User: The target is a nuclear transport factor 2 family protein from Bradyrhizobium: MSSFDAMAAALDWLDAYRASDLSIDDLYTVDAQILCGCGGEKAMSGSLKRKSYWRARFIDKPAGDLIDLADCGGEIVAVTYRTPQDVVQATLSFDADSGLISLHRCGPL

The starting binder is an antibody Fv: VH: QVQLVQSGAEVKKPGASVKVSCKASGYALTNYVIHWVRQAPGQGLEWMGRISTGSGDTKYAPRLQDRVTMTRDTSTSTVYMELSSLRSEDTAVYYCAYSRNGRSPNMNVWGQGTTVTVSS VL: DVVMTQSPLSLPVTLGQPASISCKSSQSLLDSDGQNNLNWFQQRPGQSPRRLIYKADDLGSGVPDRFSGSGSGTDFTLKISRVEAEDVGVYYCMQGLETPLTFGQGTRLEIK

Backbone model:
């Protein structure tokens, strides 16, 4: 049984996001991907592309209040949170051994 | 936001021990890292060690490892740094610094500092 | 231990002029993901340290863009494009690659 708490790790992620803190990239595994597919899926792998995503995201959609935190099983957490424009969701898959994000999907499962 | 609040100033005699607390507030976190860094009067910064609050694992600076102990109380979100066999050169401001549990230390939040004075 | 060497140790600057602080490490600070594990901190008089720059060139949240970091491997630089009165304090570089984590000696920036 893993002692890793994916729900707490997702809150750490949201805290870094709300702080507009580029060290948020340290919460990802080296090879982790951010997958966003509004009209066409984009995959951001590696620190340079993930940091570029986060720089833009901090400007365009800074995070506000947490709305919902859902345990999806398998070390997957869905985070629903407020932005200035809307309420959005991210799905974070954690590697239980490192406690780091191995996959980040924009939007619901 | 995480905020760190440290215990108050201490005056100690040589040979005594001191235990400084660092309470994290904001929301309950279970897997973060607290670093301890001290600064003697008019001097630079010296890293003392760190504790992972999720696992309780510690790493100490080799210069201090036989005199320093770091512990945590997860129920109060508080970490403690204890320094024993105090000497006058241990007079310093002691800081705790927060890092998320990530690939690298980021020390993005610091406590207000705790002054420890060691004098006869 | 990784030795961090800053220069200059004292830096008097005229208001509105640029400032530059050098930090050199005794070994490469490139980590396994190809990023430099070098951070910069500012300590204003009577205050706790504040992170300015993360991993050599990533500006901290809320840090004015007149601050910038550069360098790679063993040689790093912190620059202030136009010094303001609130920039008075001591600046430290720190390597985060290996324990014990180590700081430079500090650079005292003062307005002349």
């Amino acid at each position: 049984m893993s002692s890793f708490d994916a729900m707490a790790a997702a809150l750490d992620w949201l805290d870094a996001y709300r702080a507009s803190d580029l060290s948020i990239d340290d919460l990802y595994t080296v090879d982790a991907q951010i997958l966003c597919g509004c009209g066409g899926e984009k995959a951001m792998s590696g620190s340079l592309k993930r940091k570029s995503y986060w720089r833009a995201r901090f400007i365009d959609k800074p995070a506000g209040d947490l709305i919902d935190l859902a345990d999806c099983g398998g070390e997957i957490v869905a985070v629903t949170y407020r932005t200035p424009q809307d309420v959005v969701q991210a799905t974070l898959s954690f590697d239980a051994d490192s406690g780091l994000i191995s996959l980040h999907r924009c939007g619901p499962l | 936001q995480v905020q760190l609040v440290q215990s108050g100033a201490e005056v100690k005699k040589p040979g005594a021990s001191v235990k400084v607390s660092c309470k994290a507030s904001g929301y309950a976190l279970t897997n973060y890292v607290i670093h301890w860094v001290r600064q003697a009067p008019g001097q630079g910064l010296e890293w003392m060690g760190r504790i992972s609050t999720g696992s309780g694992d510690t790493k100490y600076a080799p210069r201090l490892q036989d005199r320093v102990t770091m512990t945590r109380d997860t129920s109060t979100s508080t970490v403690y740094m204890e320094l024993s066999s105090l000497r006058s050169e241990d007079t310093a401001v002691y800081y705790c610094a927060y890092s998320r549990n990530g690939r690298s230390p980021n020390m993005n939040v610091w406590g207000q500092g705790t002054t420890v004075t060691v004098s006869s | 231990d990784v030795v961090m060497t800053q220069s200059p140790l004292s830096l008097p600057v005229t208001l509105g002029q640029p400032a530059s602080i050098s930090c050199k490490s005794s070994q490469s600070l490139l980590d396994s993901d190809g990023q430099n594990n070098l951070n910069w901190f500012q300590q204003r008089p009577g205050q706790s340290p504040r992170r300015l720059i993360y991993k050599a060139d990533d500006l901290g949240s809320g840090v004015p863009d007149r601050f910038s970091g550069s360098g790679s491997g063993t040689d790093f630089t912190l620059k202030i494009s136009r010094v303001e009165a609130e920039d008075v304090g001591v600046y430290y570089c720190m390597q985060g690659l290996e324990t014990p984590l180590t700081f430079g000696q500090g650079t005292r920036l003062e307005i002349k």

Where does it sit on the target?

Reply: It covers a mostly helical surface with acidic residues (Asp15, Asp21, Asp25, Asp26), exposed leucines (Leu11, Leu22, Leu27) and a basic patch (Lys51, Arg55). All structures and binding effects discussed here are predictions, not measurements. Binder residues carry HC or LC for the heavy or light chain, and unlabelled residues belong to the target. Numbering runs sequentially along each chain and follows no antibody scheme. Each mutant is compared with the reference, meaning the best design so far.

User: What does HC R103D/LC Y54H do?

Reply: Predicted binding is sharply reduced. In the reference, HC Arg103 forms salt bridges with Asp25 and Asp26, hydrogen bonds to Ser47 and the backbone of Asp25 and Tyr28, and rests against Leu100. LC Tyr54 lies against Ser23 and hydrogen bonds to Asp26. The mutant cannot be placed reliably, so its contacts are unknown. An aspartate facing the acidic pair would probably be repelled, although the effects of the two substitutions cannot be separated.

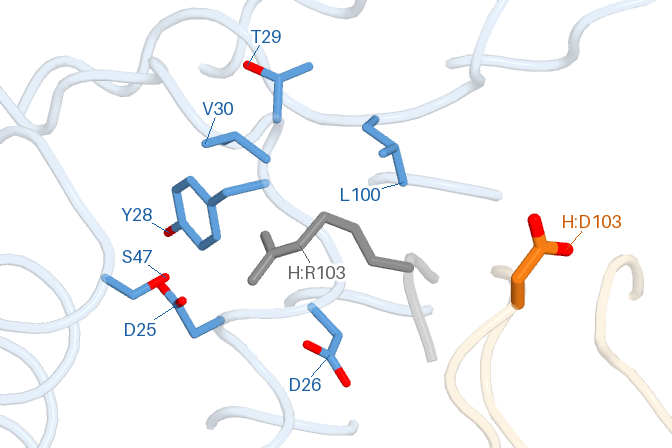
HC R103D overlaid on the reference pose near Asp25, Asp26 and Tyr28, with the old side chain gray, the new one orange and target residues blue. Only one of the repeated predictions is pictured each time, with dashes for its possible hydrogen bonds; the description keeps to bonds found in a majority of the models.

User: What about HC G102P?

Reply: It is predicted to impair binding severely. HC Gly102 only grazes Asp26, Leu27 and Leu100, and the mutant has no dependable bound model. Glycine allows backbone angles that proline forbids, so the ring may distort CDR-H3 just before HC Arg103, or simply crowd the target.

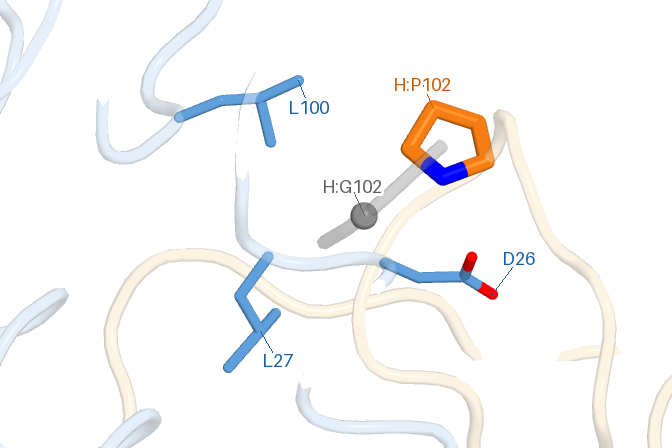
HC G102P overlaid on the reference pose beside Asp26, Leu27 and Leu100.

User: How does HC R103N fare?

Reply: Computed binding goes down steeply, and no trustworthy pose emerges. Asparagine can still donate hydrogen bonds, but it is short and neutral. It presumably cannot match the way arginine complements Asp25 and Asp26 while reaching the Tyr28 backbone.

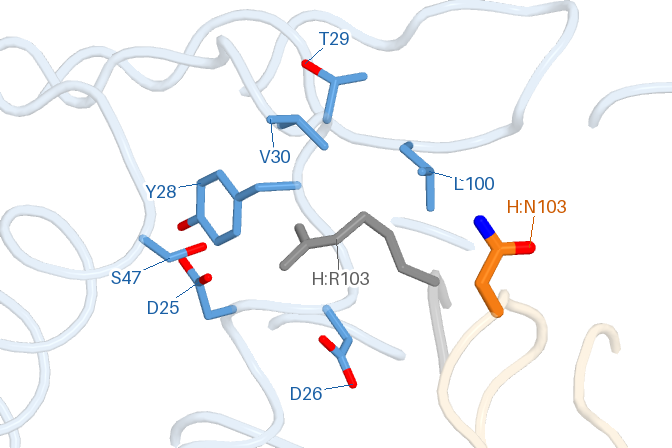
HC R103N superimposed on the reference pose among Asp25, Asp26, Tyr28 and Ser47.

User: And HC A28R/LC Y54N?

Reply: Predicted binding is improved, and this mutant becomes the reference. HC Ala28, in CDR-H1, has no lasting contact, whereas arginine forms a salt bridge with Asp5 and lies along Met7 and Leu11. Its charged tip and hydrocarbon stem suit an acid next to a nonpolar patch.

In the framework, LC Asn54 only brushes Ser23 and Asp26, giving up the tyrosine's packing and hydrogen bond. Meanwhile, HC Ser104 gains a hydrogen bond to Asp26, and HC Tyr27 loses contact with Asp15. The new arginine is a plausible source of the gain, but neither substitution is tested alone.

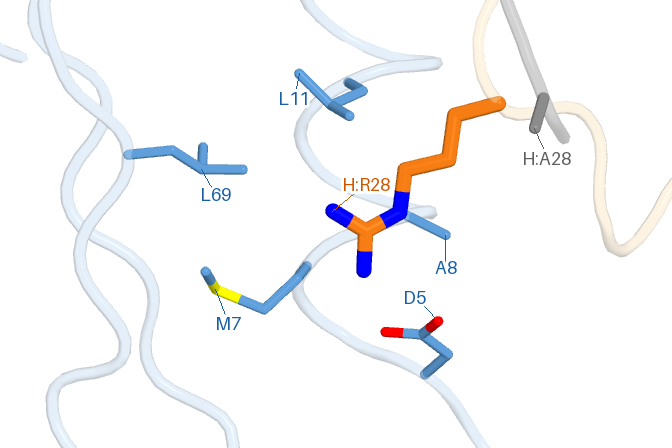
HC A28R with Asp5, Met7, Ala8 and Leu11.

User: What happens with HC R100Y?

Reply: Predicted binding is essentially unchanged, so the reference stays. HC Arg100, in CDR-H3, forms salt bridges with Asp15 and Asp21 and touches Ala16 and Leu27. Tyrosine loses the bridges but keeps that packing, lies against Asp21 and Ser23, and hydrogen bonds to Asp21.

Elsewhere, hydrogen bonds appear from HC Asn108 to Asp21 and from LC Arg51 and LC Asn54 to Ser23, while HC Asn106 releases Ser23 and HC Arg28 leaves Leu11. The gains and losses seem to cancel.

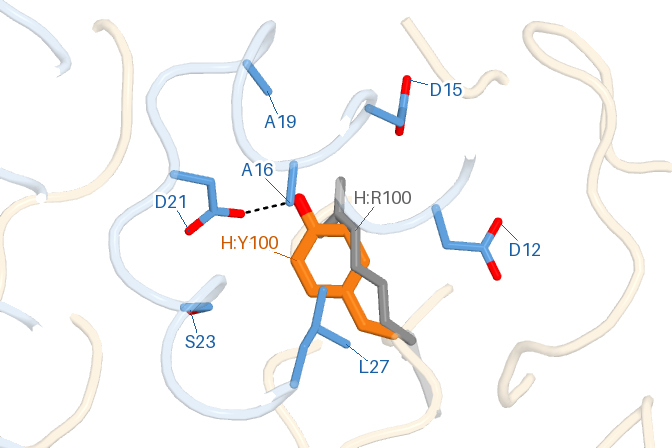
HC R100Y with Asp15, Ala16, Asp21, Ser23 and Leu27.

User: What is the effect of HC R28G/HC R103D?

Reply: The pair is predicted to destabilize the complex greatly, leaving no credible bound arrangement. Glycine removes the side chain that reaches Asp5, Met7 and Leu11, and aspartate again puts negative charge where arginine meets Asp25 and Asp26. Either could contribute to the loss.

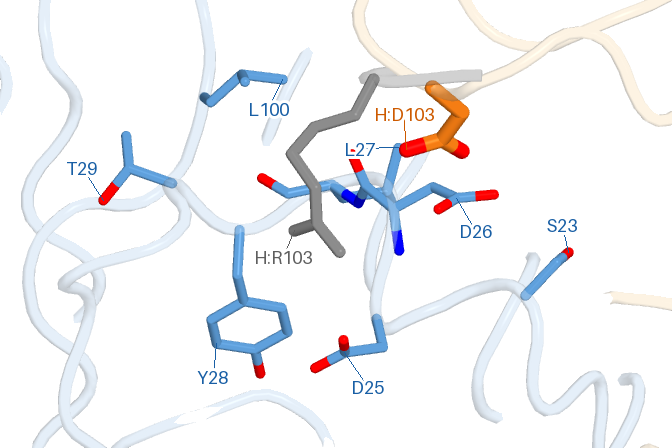
HC R103D laid onto the reference pose near Asp25, Asp26, Tyr28 and Leu100.

User: How about HC R103L?

Reply: It underperforms badly in silico, with no reliable pose. Leucine could in principle pack against the target's Leu100, but its side chain offers neither charge nor hydrogen bonds. Together with the asparagine result, this suggests that the site depends on arginine's combination of length, charge and hydrogen bond donors.

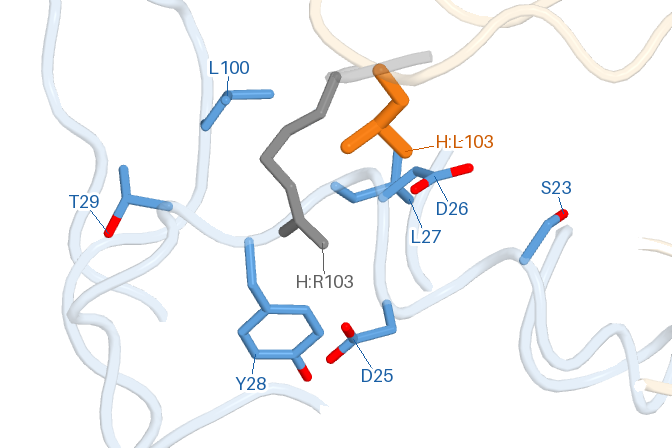
HC R103L overlaid on the reference pose beside Asp25, Asp26 and Leu100.

User: What comes of HC S104V/HC N106S?

Reply: Computed binding goes down by a large margin. In the reference, HC Ser104 hydrogen bonds to Asp26 and HC Asn106 to Ser23. The mutant's placement is too uncertain to show contacts, but valine lacks the hydroxyl, and serine may be too short to replace asparagine. Which change matters more is unresolved.

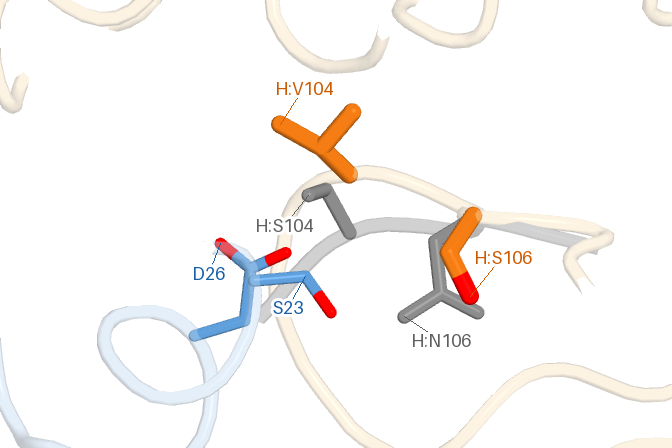
HC S104V/HC N106S superimposed on the reference pose with Ser23 and Asp26.

User: And HC R100Q?

Reply: Computed binding stays about level, and the substitution is not kept. Glutamine gives up the salt bridges to Asp15 and Asp21, but still touches Leu27 and hydrogen bonds to the Ser23 backbone. HC Tyr27 regains Asp15 and LC Ser61 adds a backbone hydrogen bond with Asp21, while HC Arg28 loses its bridge to Asp5 and HC Arg103 its bond to Ser47. As with tyrosine, positive charge at HC position 100 appears dispensable.

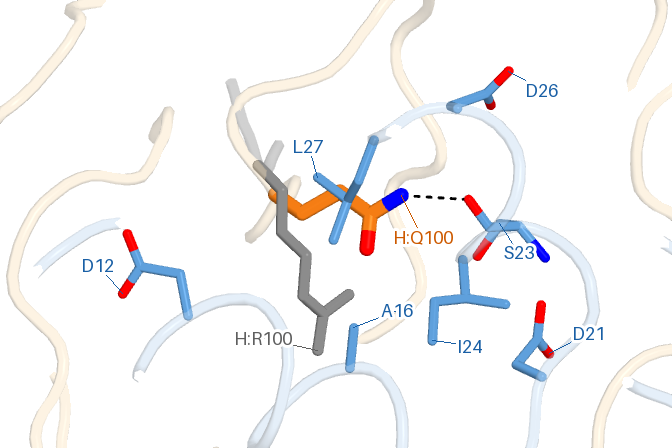
HC R100Q with Ala16, Asp21, Ser23 and Leu27.

User: What does LC D58E do?

Reply: It leaves predicted binding much the same, so the reference holds. LC Asp58, in CDR-L2, sits against Leu22 and Lys51 and forms salt bridges with Lys51 and Arg55. Glutamate keeps all of this except the Arg55 bridge, and HC Arg103 also loses its bridge to Asp26. Retaining an acid beside Lys51 may be sufficient.

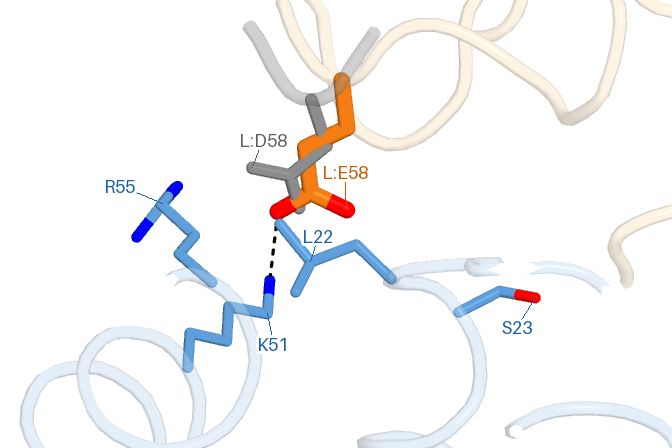
LC D58E with Leu22, Lys51 and Arg55.

User: How does HC Y98R/LC N54Y compare?

Reply: Predicted binding is reduced. HC Tyr98 hardly reaches Asp12, while arginine there forms a salt bridge with Asp15. The restored LC Tyr54 leans on Ser23 without recovering its original hydrogen bond to Asp26. HC Tyr32 gains packing and a hydrogen bond with Asp12, and HC Arg28 loses Leu11. These mostly favorable-looking changes do not explain the decline.

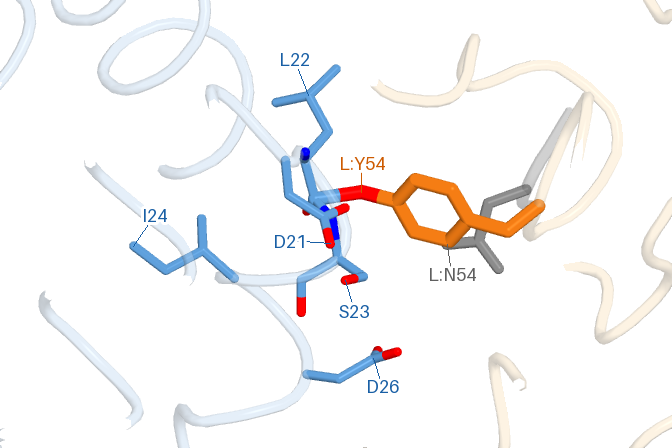
LC N54Y with Asp21, Leu22, Ser23 and Asp26.

User: And LC N54Y/LC D58Q?

Reply: This mutant is predicted to impair binding heavily, and it yields no convincing pose. Glutamine resembles the tolerated glutamate in size but has no charge to pair with Lys51 or Arg55. That suggests the acid matters, with a caveat: LC N54Y also appears in the previous mutant and may share responsibility.

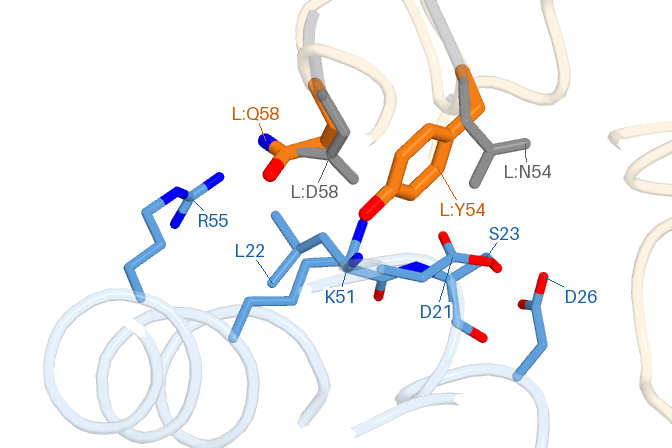
LC N54Y/LC D58Q laid onto the reference pose near Ser23, Asp26, Lys51 and Arg55.

User: What about HC R100N?

Reply: Computed binding goes far down. No dependable model shows what replaces arginine's contacts with Asp15, Ala16, Asp21 and Leu27. Lost charge alone cannot account for it, since tyrosine and glutamine are tolerated. Asparagine is one methylene shorter than glutamine, so it may fail to reach Leu27 and the nearby polar partners.

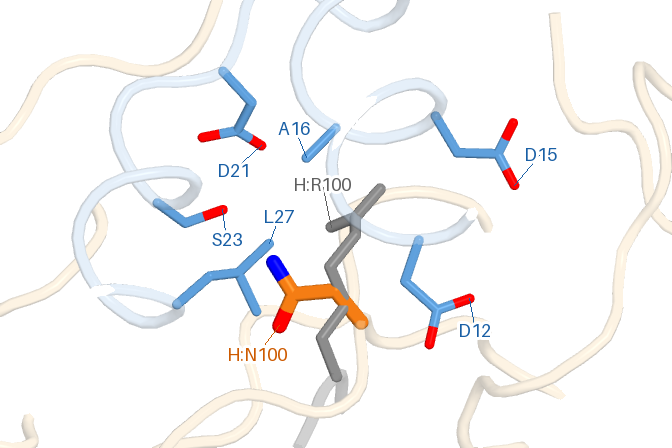
HC R100N overlaid on the reference pose among Asp15, Ala16, Asp21 and Leu27.

User: What happens with LC S61V?

Reply: It outperforms the reference in silico and takes its place. LC Ser61, in CDR-L2, hydrogen bonds to the Ala19 backbone, whereas valine nestles against Ala19 and Asp21. A surface hydrogen bond competes with water and often contributes little, so nonpolar packing may be worth more here.

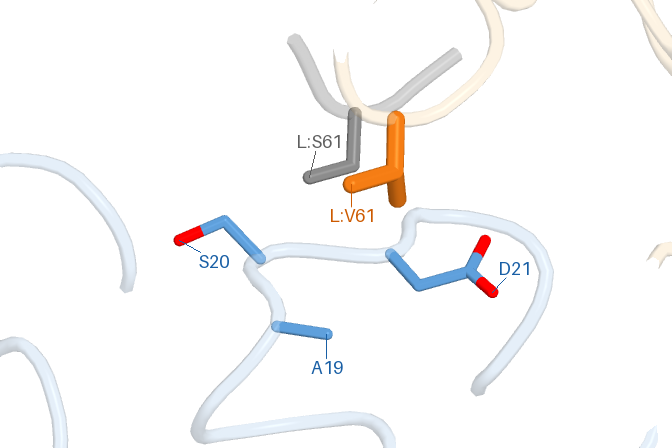
LC S61V with Ala19, Ser20 and Asp21.

User: Which design is best overall?

Reply: The one carrying HC A28R/LC Y54N/LC S61V. Its predicted binding is greatly improved over the start, and its interface is modelled with moderate confidence.

Its sequence is: VH: QVQLVQSGAEVKKPGASVKVSCKASGYRLTNYVIHWVRQAPGQGLEWMGRISTGSGDTKYAPRLQDRVTMTRDTSTSTVYMELSSLRSEDTAVYYCAYSRNGRSPNMNVWGQGTTVTVSS VL: DVVMTQSPLSLPVTLGQPASISCKSSQSLLDSDGQNNLNWFQQRPGQSPRRLINKADDLGVGVPDRFSGSGSGTDFTLKISRVEAEDVGVYYCMQGLETPLTFGQGTRLEIK

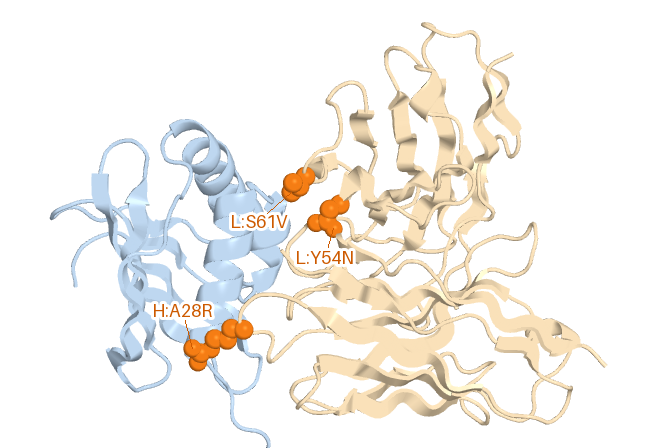
The whole final complex, with the target pale blue, the binder pale orange and side chains that differ from the start as orange spheres.

User: So what does this target want from a binder?

Reply: The predictions favor an interface built around CDR-H3, with HC Arg103 against Asp25, Asp26 and the neighboring backbone. They favor keeping HC Gly102 and the hydrogen-bonding pair HC Ser104 and HC Asn106. HC position 100 seems to need reach and a polar tip, which arginine, tyrosine and glutamine all supply.

Around that core, they favor an acid at LC position 58 facing Lys51, and a small nonpolar valine at LC position 61 against Ala19. HC Arg28, near Asp5 and Leu11, and LC Asn54 are supported as a pair. LC Arg51 and LC Lys55 form salt bridges with Asp21 and Asp26 respectively, though no mutant tests them.

The predictions argue against acidic, short polar or purely nonpolar replacements for HC Arg103, proline at HC position 102 and asparagine at HC position 100. On the evidence of combined substitutions only, they also discourage arginine at HC position 98, restoring LC Tyr54 and neutralizing LC Asp58.